# Swapping residues in a nanobody against a Pseudomonas toxin

The target is the toxin component of a Pseudomonas toxin-antitoxin system.

Target sequence: MVNTTSKPRYDLRSMQRAAKEARGLTITPRARQDAENLGYDLPGIRSLVARLEPSDFDHVWILKDDRGRVKLDIEGKEIAMDVYSPWIEAPNGDRCRIYLKMKLTHNTFAITSIQSFHQKRK

Starting nanobody, numbered sequentially along the chain: QVQLVESGGGLVQPGGSLRLSCVDSRSLFSTFKTNWYRQAPGKERELVAALDPAGDTYYADSVKGRFTISRDNAKNTVYLQMRDLKPEDTAVYYCNLKILSPGGSDPWGQGTQVTVSS

Structure prediction before any mutation:
């Protein structure tokens, strides 16, 4: 099925460029642990991000409160992340589909922030 | 040893149709995403369509509504049905499995030529 109603919130090339830089990639402790359980080290995570294609995009994740209402940032905008779900052969030998949730932020420079990196459930 | 074999290309007139085939002797289409790429002379290879193991598809904007990717698991074959072909679709078409392995990837095959001209 062609998904014509959902487009990535962040430019994939920009996220890939940021993630190549030493200070351009951040990973939550839980996402890092989940990646390590699959056998990824940091260079492996960077390589995976660099090899993503538009067809790996799954959906936009939007932060919501306990009542299901969209939470807004200080500028009144949705807090959104892009989910990529590639099918992979992990360094530990597992063949699986992953849930890779990322956003692009800008402080002094562009930073790709990986918020989830776990096996996608059926 | 050949892992992926593309076929079905040829010369067609504008507005014509072709169906490309990709056969994988290892039967990996149910495990990994299959991509169709194309490359015209002097241009970079571009992703035109993809089909994943869950049955979800992707199409580049330039081919949406005209190309359809599908899979026949019994024949270990992925198809690219191309309709309403245009001269700008002229290219060598390649299929490939997107494994995203740290240690390797499938080599590219020879591809199959599609030529759209009057």
């Amino acid at each position: 099925m062609v998904n014509t109603t959902s487009k990535p919130r962040y430019d994939l090339r920009s996220m890939q460029r940021a993630a190549k830089e030493a200070r351009g990639l951040t990973i939550t402790p839980r996402a890092r642990q989940d990646a390590e359980n699959l056998g990824y080290d940091l260079p492996g995570i960077r390589s995976l991000v660099a090899r993503l294609e538009p067809s790996d995009f799954d959906h936009v994740w939007i932060l919501k409160d306990d009542r299901g209402r969209v939470k807004l940032d200080i500028e009144g905008k949705e807090i959104a992340m892009d989910v990529y779900s590639p099918w992979i052969e992990a360094p530990n030998g597992d063949r699986c589909r992953i849930y890779l949730k990322m956003k692009l932020t800008h402080n002094t420079f562009a930073i790709t922030s990986i918020q989830s990196f776990h096996q996608k459930r059926k | 040893q050949v892992q992926l074999v593309e076929s079905g290309g040829g010369l067609v007139q504008p507005g014509g149709s072709l169906r490309l085939s990709c056969v994988d002797s290892r039967s990996l289409f149910s495990t990994f995403k299959t991509n169709w790429y194309r490359q015209a002379p002097g241009k970079e290879r571009e992703l035109v369509a993809a089909l994943d193991p869950a049955g979800d598809t992707y199409y580049a904007d330039s081919v949406k509504g005209r190309f359809t990717i599908s899979r026949d698991n019994a024949k270990n074959t992925v198809y690219l049905q191309m309709r309403d072909l245009k001269p700008e679709d002229t290219a060598v078409y390649y299929c490939n499995l997107k494994i995203l392995s740290p240690g390797g990837s499938d080599p590219w095959g020879q591809g199959t030529q599609v030529t759209v001209s009057s």

Every structure and every effect on binding here is a computer prediction, not a measurement.

## Round 1: L100N

The binder's L100, in CDR3, rests against target L48, R51, P86 and I88. Suppose it becomes asparagine. Is the nanobody predicted to be a poorer binder?

No, about as good as before, and the starting sequence remains the working design. N100 keeps only the packing against target I88 but adds a hydrogen bond to the backbone of target W87, which may offset the lost hydrophobic contact.

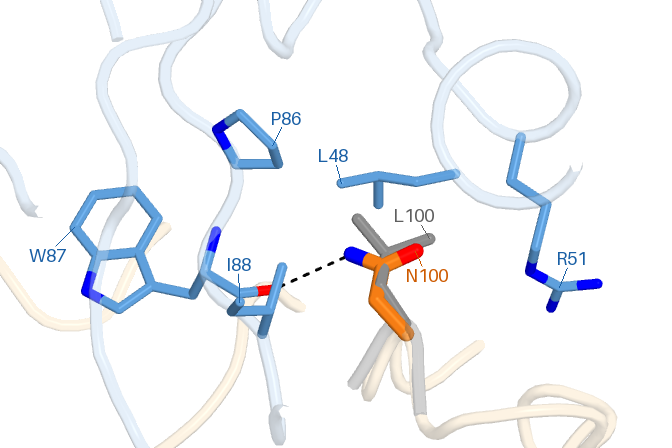
L100N, with the old side chain gray, the new one orange, and target L48, R51, P86, W87 and I88 blue. Each close-up shows one of several predicted models, with close polar atoms joined by dashes; the text goes by what most predictions agree on, which may be fewer bonds.

## Round 2: L100V

Assume valine replaces the same leucine, between target L48 and I88. Is binding predicted to drop?

Yes, steeply, so leucine stays. The binder cannot be placed reliably on the target. Valine is hydrophobic too, but it is shorter and branches closer to the backbone than leucine or asparagine, which suggests that shape matters here.

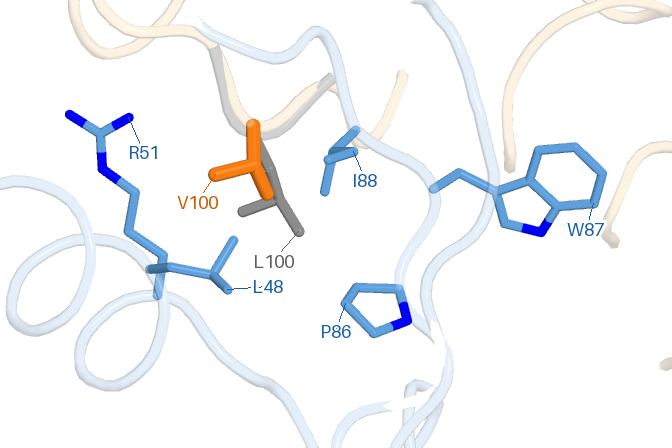
L100V beside target L48, R51, P86, W87 and I88.

## Round 3: G104E

G104 in CDR3 only grazes target R51. What is the predicted effect of G104E on binding?

Positive, and the swap joins the working design. The backbone of E104 hydrogen-bonds to target R51. Salt bridges appear from binder D106 to target R51 and from binder K33 to target E53, while binder Y37 and D52 lose some packing. The glutamate may help indirectly, by settling the loop.

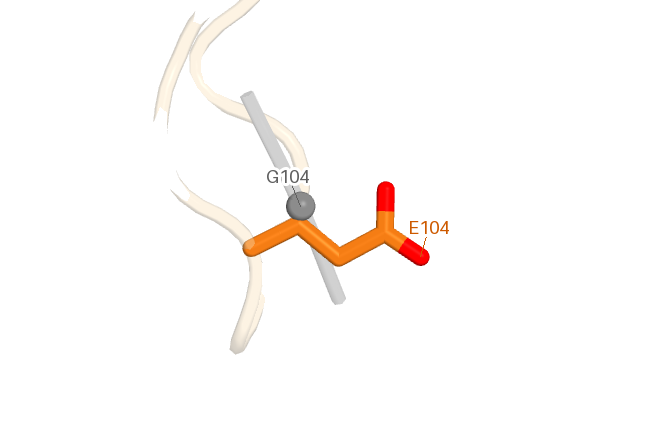
G104E, with no target residue near enough to draw.

## Round 4: E104D

Binder E104 holds target R51 through its backbone, and aspartate offers the same charge on a shorter side chain. What is the computed verdict on E104D?

Detrimental, so glutamate stays. D104 lies near target E89, and binder D106 loses its salt bridge to target R51. Repulsion between D104 and E89 may shift the loop.

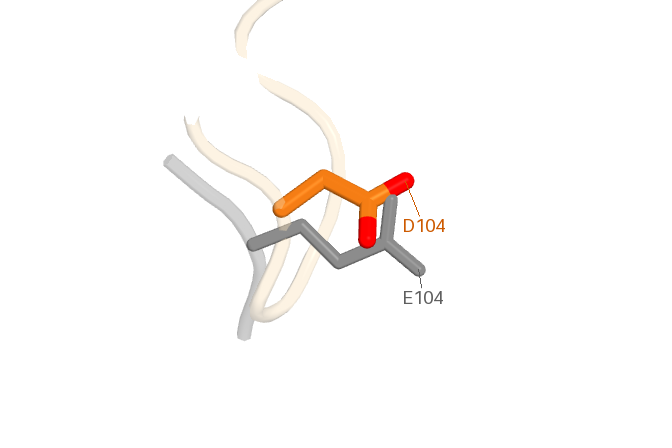
E104D, with no target residue within drawing range.

## Round 5: F32Q/A50S/L100Q

F32 in CDR1 lies against target W87, I88, E89 and R95. A50 in CDR2 touches target M1, and binder L100 covers the patch around target I88. Should we expect these swaps to leave binding intact, or change it?

Change it, much for the worse in the prediction, and they are discarded. No dependable complex emerges. Making two hydrophobic contacts polar is a plausible cause, though no single swap can be blamed.

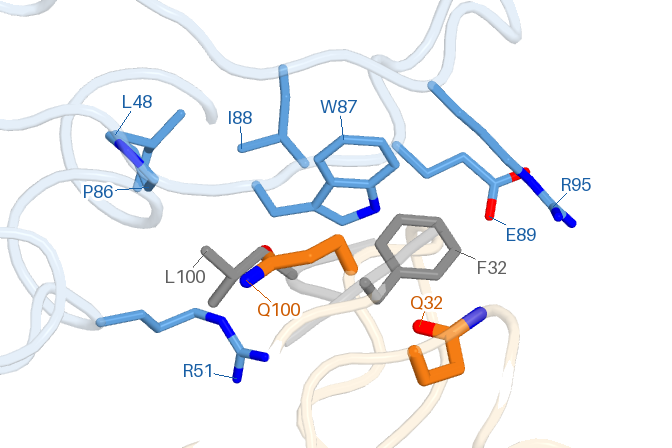
L100Q and F32Q among target L48, R51, P86, W87, I88, E89 and R95.

## Round 6: L100G

Glycine removes the binder side chain that reaches target L48, R51, P86 and I88. Does L100G weaken the modelled interaction?

Yes, severely, and leucine is retained. The binding arrangement becomes uncertain. Glycine probably leaves the patch uncovered and loosens CDR3.

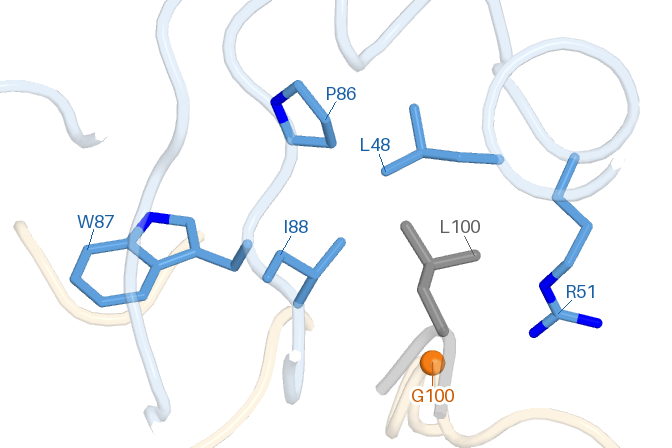
L100G near target L48, R51, P86, W87 and I88.

## Round 7: N35H

In the working design, N35 in CDR1 makes only slight contact with target E53. Suppose it becomes histidine. Is a poorer binder predicted?

Yes, a far poorer one, so N35 stays. There is no trustworthy complex to inspect, and the slight original contact does not explain the loss. The larger ring may simply lack room.

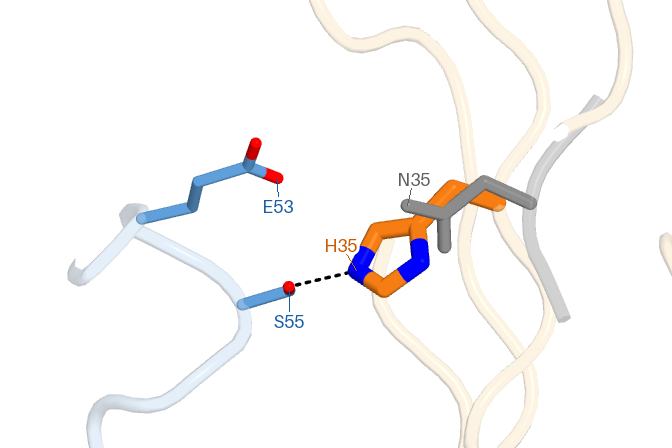
N35H with target E53 and S55.

## Round 8: P102G

P102 in CDR3 sits against target A90 and P91. Assume glycine takes its place. Is binding predicted to drop?

Yes, sharply, and proline is kept. The binder finds no convincing position. Proline supplies a nonpolar surface and a rigid backbone, and losing either could be responsible.

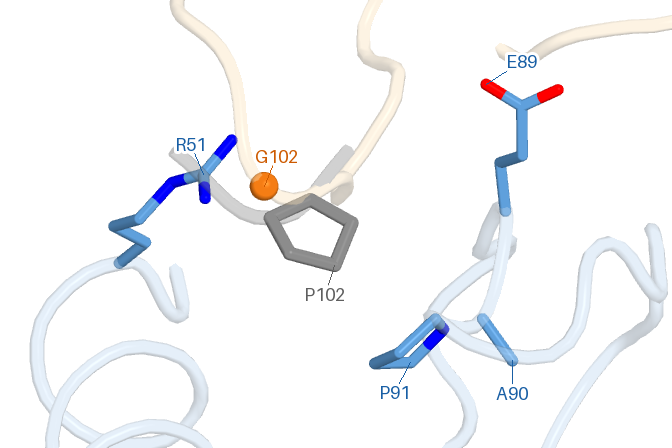
P102G beside target R51, E89, A90 and P91.

## Round 9: D52N/A54E/E104G

In CDR2, D52 touches target M1 and forms a salt bridge with target R97, while A54 brushes target W87 and R97. Binder E104 has its backbone bond to target R51. How are these swaps predicted to affect binding?

Negatively, by a wide margin, so none is kept. N52 and E54 both touch target W87, and E54 takes over the bridge to R97, but G104 hardly reaches R51. Target E89 loses contacts with binder F32 and S101, and target R95 loses binder T31. Undoing G104E probably contributes, though its share cannot be separated.

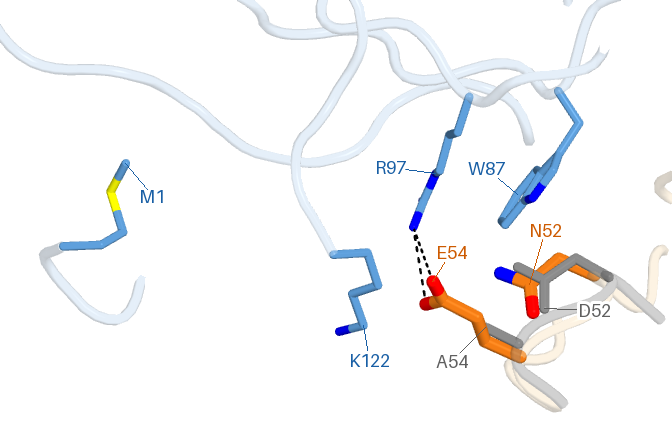
D52N and A54E with target M1, W87, R97 and K122.

## Round 10: K98R

K98 in CDR3 lies against target E53, forms a salt bridge with it, and hydrogen-bonds to the backbone of target R51. What is the predicted verdict on K98R?

Beneficial, and it enters the working design. R98 still lies against E53 and now bridges to both target E53 and D56, although the bond to R51 is absent here and binder K33 loses its bridge to E53. Arginine's broad charged tip seems well suited to spanning two acidic residues.

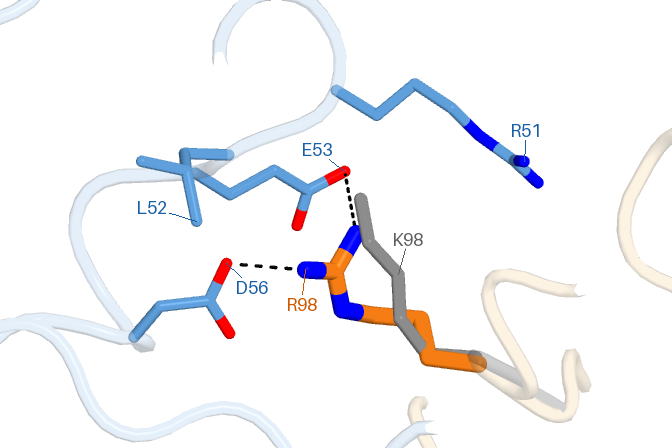
K98R with target R51, L52, E53 and D56.

## Round 11: F32L/L100V/S105D

Binder F32 and L100 both press on target I88 and its neighbors, while S105 in CDR3 skims target R51. Should we expect binding to stay intact with these swaps, or change?

It is predicted to change greatly for the worse, so the working design stands. The complex cannot be modelled with confidence. L100V was damaging alone and may be enough to explain this, leaving the other two unjudged.

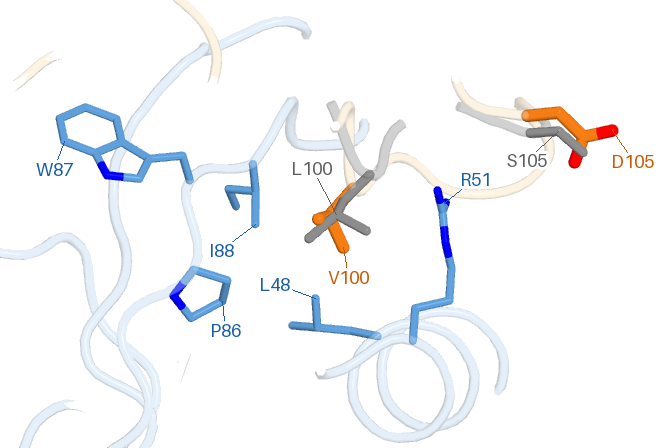
L100V and S105D with target L48, R51, P86, W87 and I88.

## Round 12: K33R/Y58L/S101A

K33 in CDR1 hydrogen-bonds to target S55, and Y58 in CDR2 has no consistent partner. S101 in CDR3 hydrogen-bonds to target E89 and, through its backbone, to target R51. Do these swaps weaken the modelled interaction?

No, it tightens, and all three join the working design. R33 touches target M1 and S55, hydrogen-bonds to the side chain and backbone of S55, and forms a salt bridge with target D56. L58 also meets M1. A101 keeps the bond to R51 and now rests against E89, while binder I99 loses its packing there. The richer network around R33 is a tempting explanation, but the credit belongs to the set.

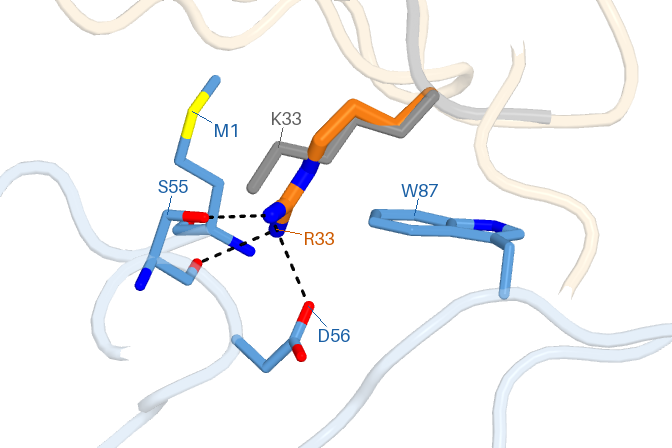
K33R with target M1, S55, D56 and W87.

## Round 13: L100D

Binder L100 still nestles among target L48, R51, P86 and I88. Suppose aspartate replaces it. Is the result predicted to be a poorer binder?

Yes, a much poorer one, and leucine stays. No reliable placement is found. Since the similarly shaped asparagine was tolerated in the starting design, the likely problem is burying a negative charge on a largely nonpolar patch.

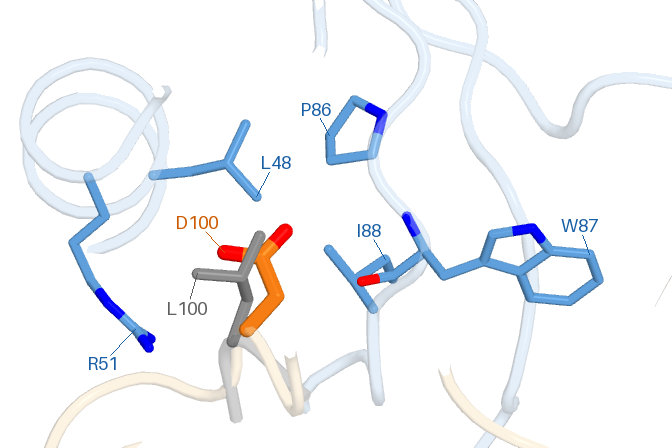
L100D among target L48, R51, P86, W87 and I88.

## Round 14: F32R/L51F/L58I

Binder F32 covers target W87, I88, E89 and R95. In CDR2, L58 rests on target M1 and L51 just reaches it. Assume all three are swapped. Is binding predicted to drop?

Yes, a long way, and the set is rejected. None of the new residues holds a stable contact. Binder I99 gains packing but loses its backbone bond to target E89, and binder T31 and L100 part from target R95 and L48, respectively. Binder D52 regains its bridge to target R97. Losing the aromatic ring may unseat the interface, though the swaps are not separated here.

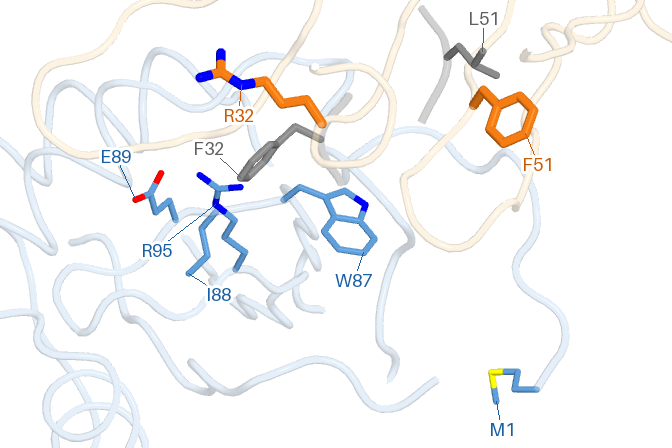
F32R and L51F with target M1, W87, I88, E89 and R95.

## Round 15: I99Y/L100W/A101D

In CDR3, I99 pairs backbone to backbone with target E89, L100 covers the patch around target I88, and A101 contacts target R51 and E89. What is the computed effect of swapping all three?

Negative, and strongly so, leaving the working design unchanged. With no credible complex, the cause is a guess: tryptophan may be too bulky, or D101 may repel target E89.

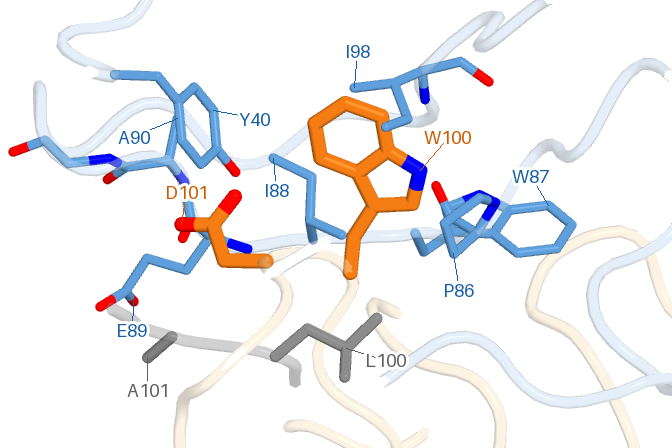
L100W and A101D laid onto the earlier design's pose, with target Y40, P86 through P91, and I98.

## Round 16: F32K

This swap puts a flexible, positive side chain where the binder's ring meets target W87, I88, E89 and R95. What is the predicted verdict?

Highly detrimental, so F32 stays. K32 forms a salt bridge with target E89 but sits near the positive target R95. The backbone bond to E89 moves from binder I99 to L100, among other shifts. A salt bridge apparently cannot replace the ring's broad packing.

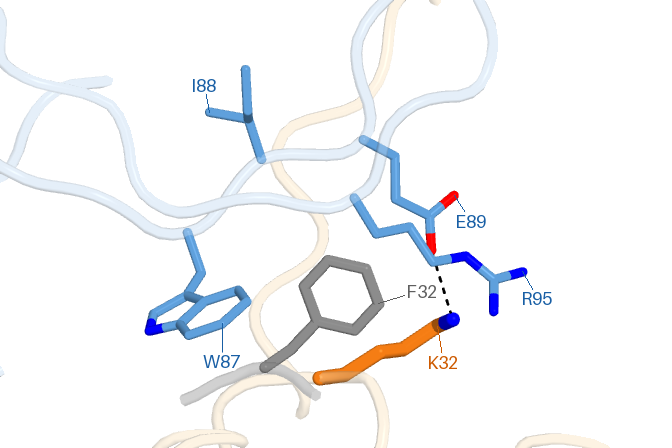
F32K beside target W87, I88, E89 and R95.

## Round 17: R33D/D52L/R98Y

Binder R33 engages target M1, S55 and D56, and binder D52 touches target M1 and W87. Binder R98 bridges target E53 and D56 and bonds to the backbone of target R51. Should we expect these swaps to leave binding intact, or change it?

Change it, with a large predicted loss, and none is kept. The binder's position is left unresolved. Removing two positive charges and adding a negative one opposite an acidic surface is a likely cause.

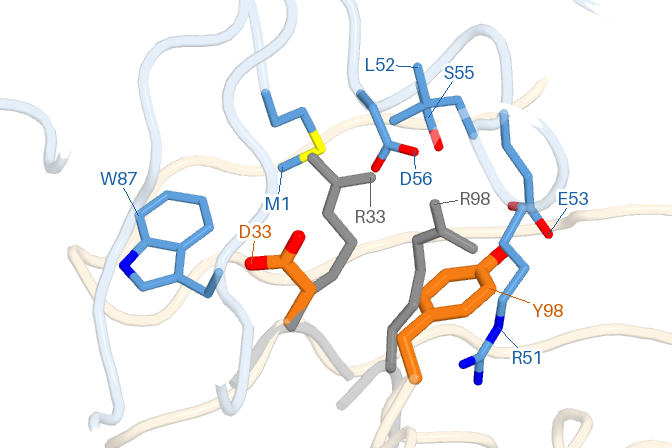
R98Y and R33D laid onto the earlier design's pose, with target M1, R51, L52, E53, S55, D56 and W87.

## The resulting design

The best design carries K33R/Y58L/K98R/S101A/G104E. It is predicted to bind far better than the start, and its interface is modelled with confidence.

Final sequence: QVQLVESGGGLVQPGGSLRLSCVDSRSLFSTFRTNWYRQAPGKERELVAALDPAGDTLYADSVKGRFTISRDNAKNTVYLQMRDLKPEDTAVYYCNLRILAPGESDPWGQGTQVTVSS

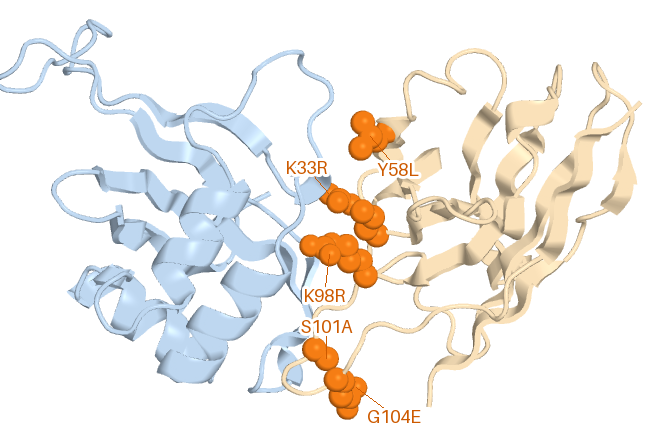
The whole final complex, with the target pale blue, the binder pale orange and the changed side chains as orange spheres.

## What this target wants from a binder

The predictions favor hydrophobic cover for the target strand from W87 to A90, supplied by an aromatic ring at binder position 32, leucine at 100 and proline at 102, with the backbone of I99 bonded to target E89. Position 100 tolerates asparagine, but valine, glycine and aspartate each fare badly.

Opposite target E53, S55 and D56, they favor long positive side chains. Arginine at binder position 98 helps on its own, while R33 is supported only together with L58 and A101. At binder position 104, glutamate is preferred to glycine or aspartate, perhaps because it helps CDR3 engage target R51.

The predictions argue against lysine at binder position 32, histidine at 35 and glycine at 102, and against giving up broad packing for a single salt bridge.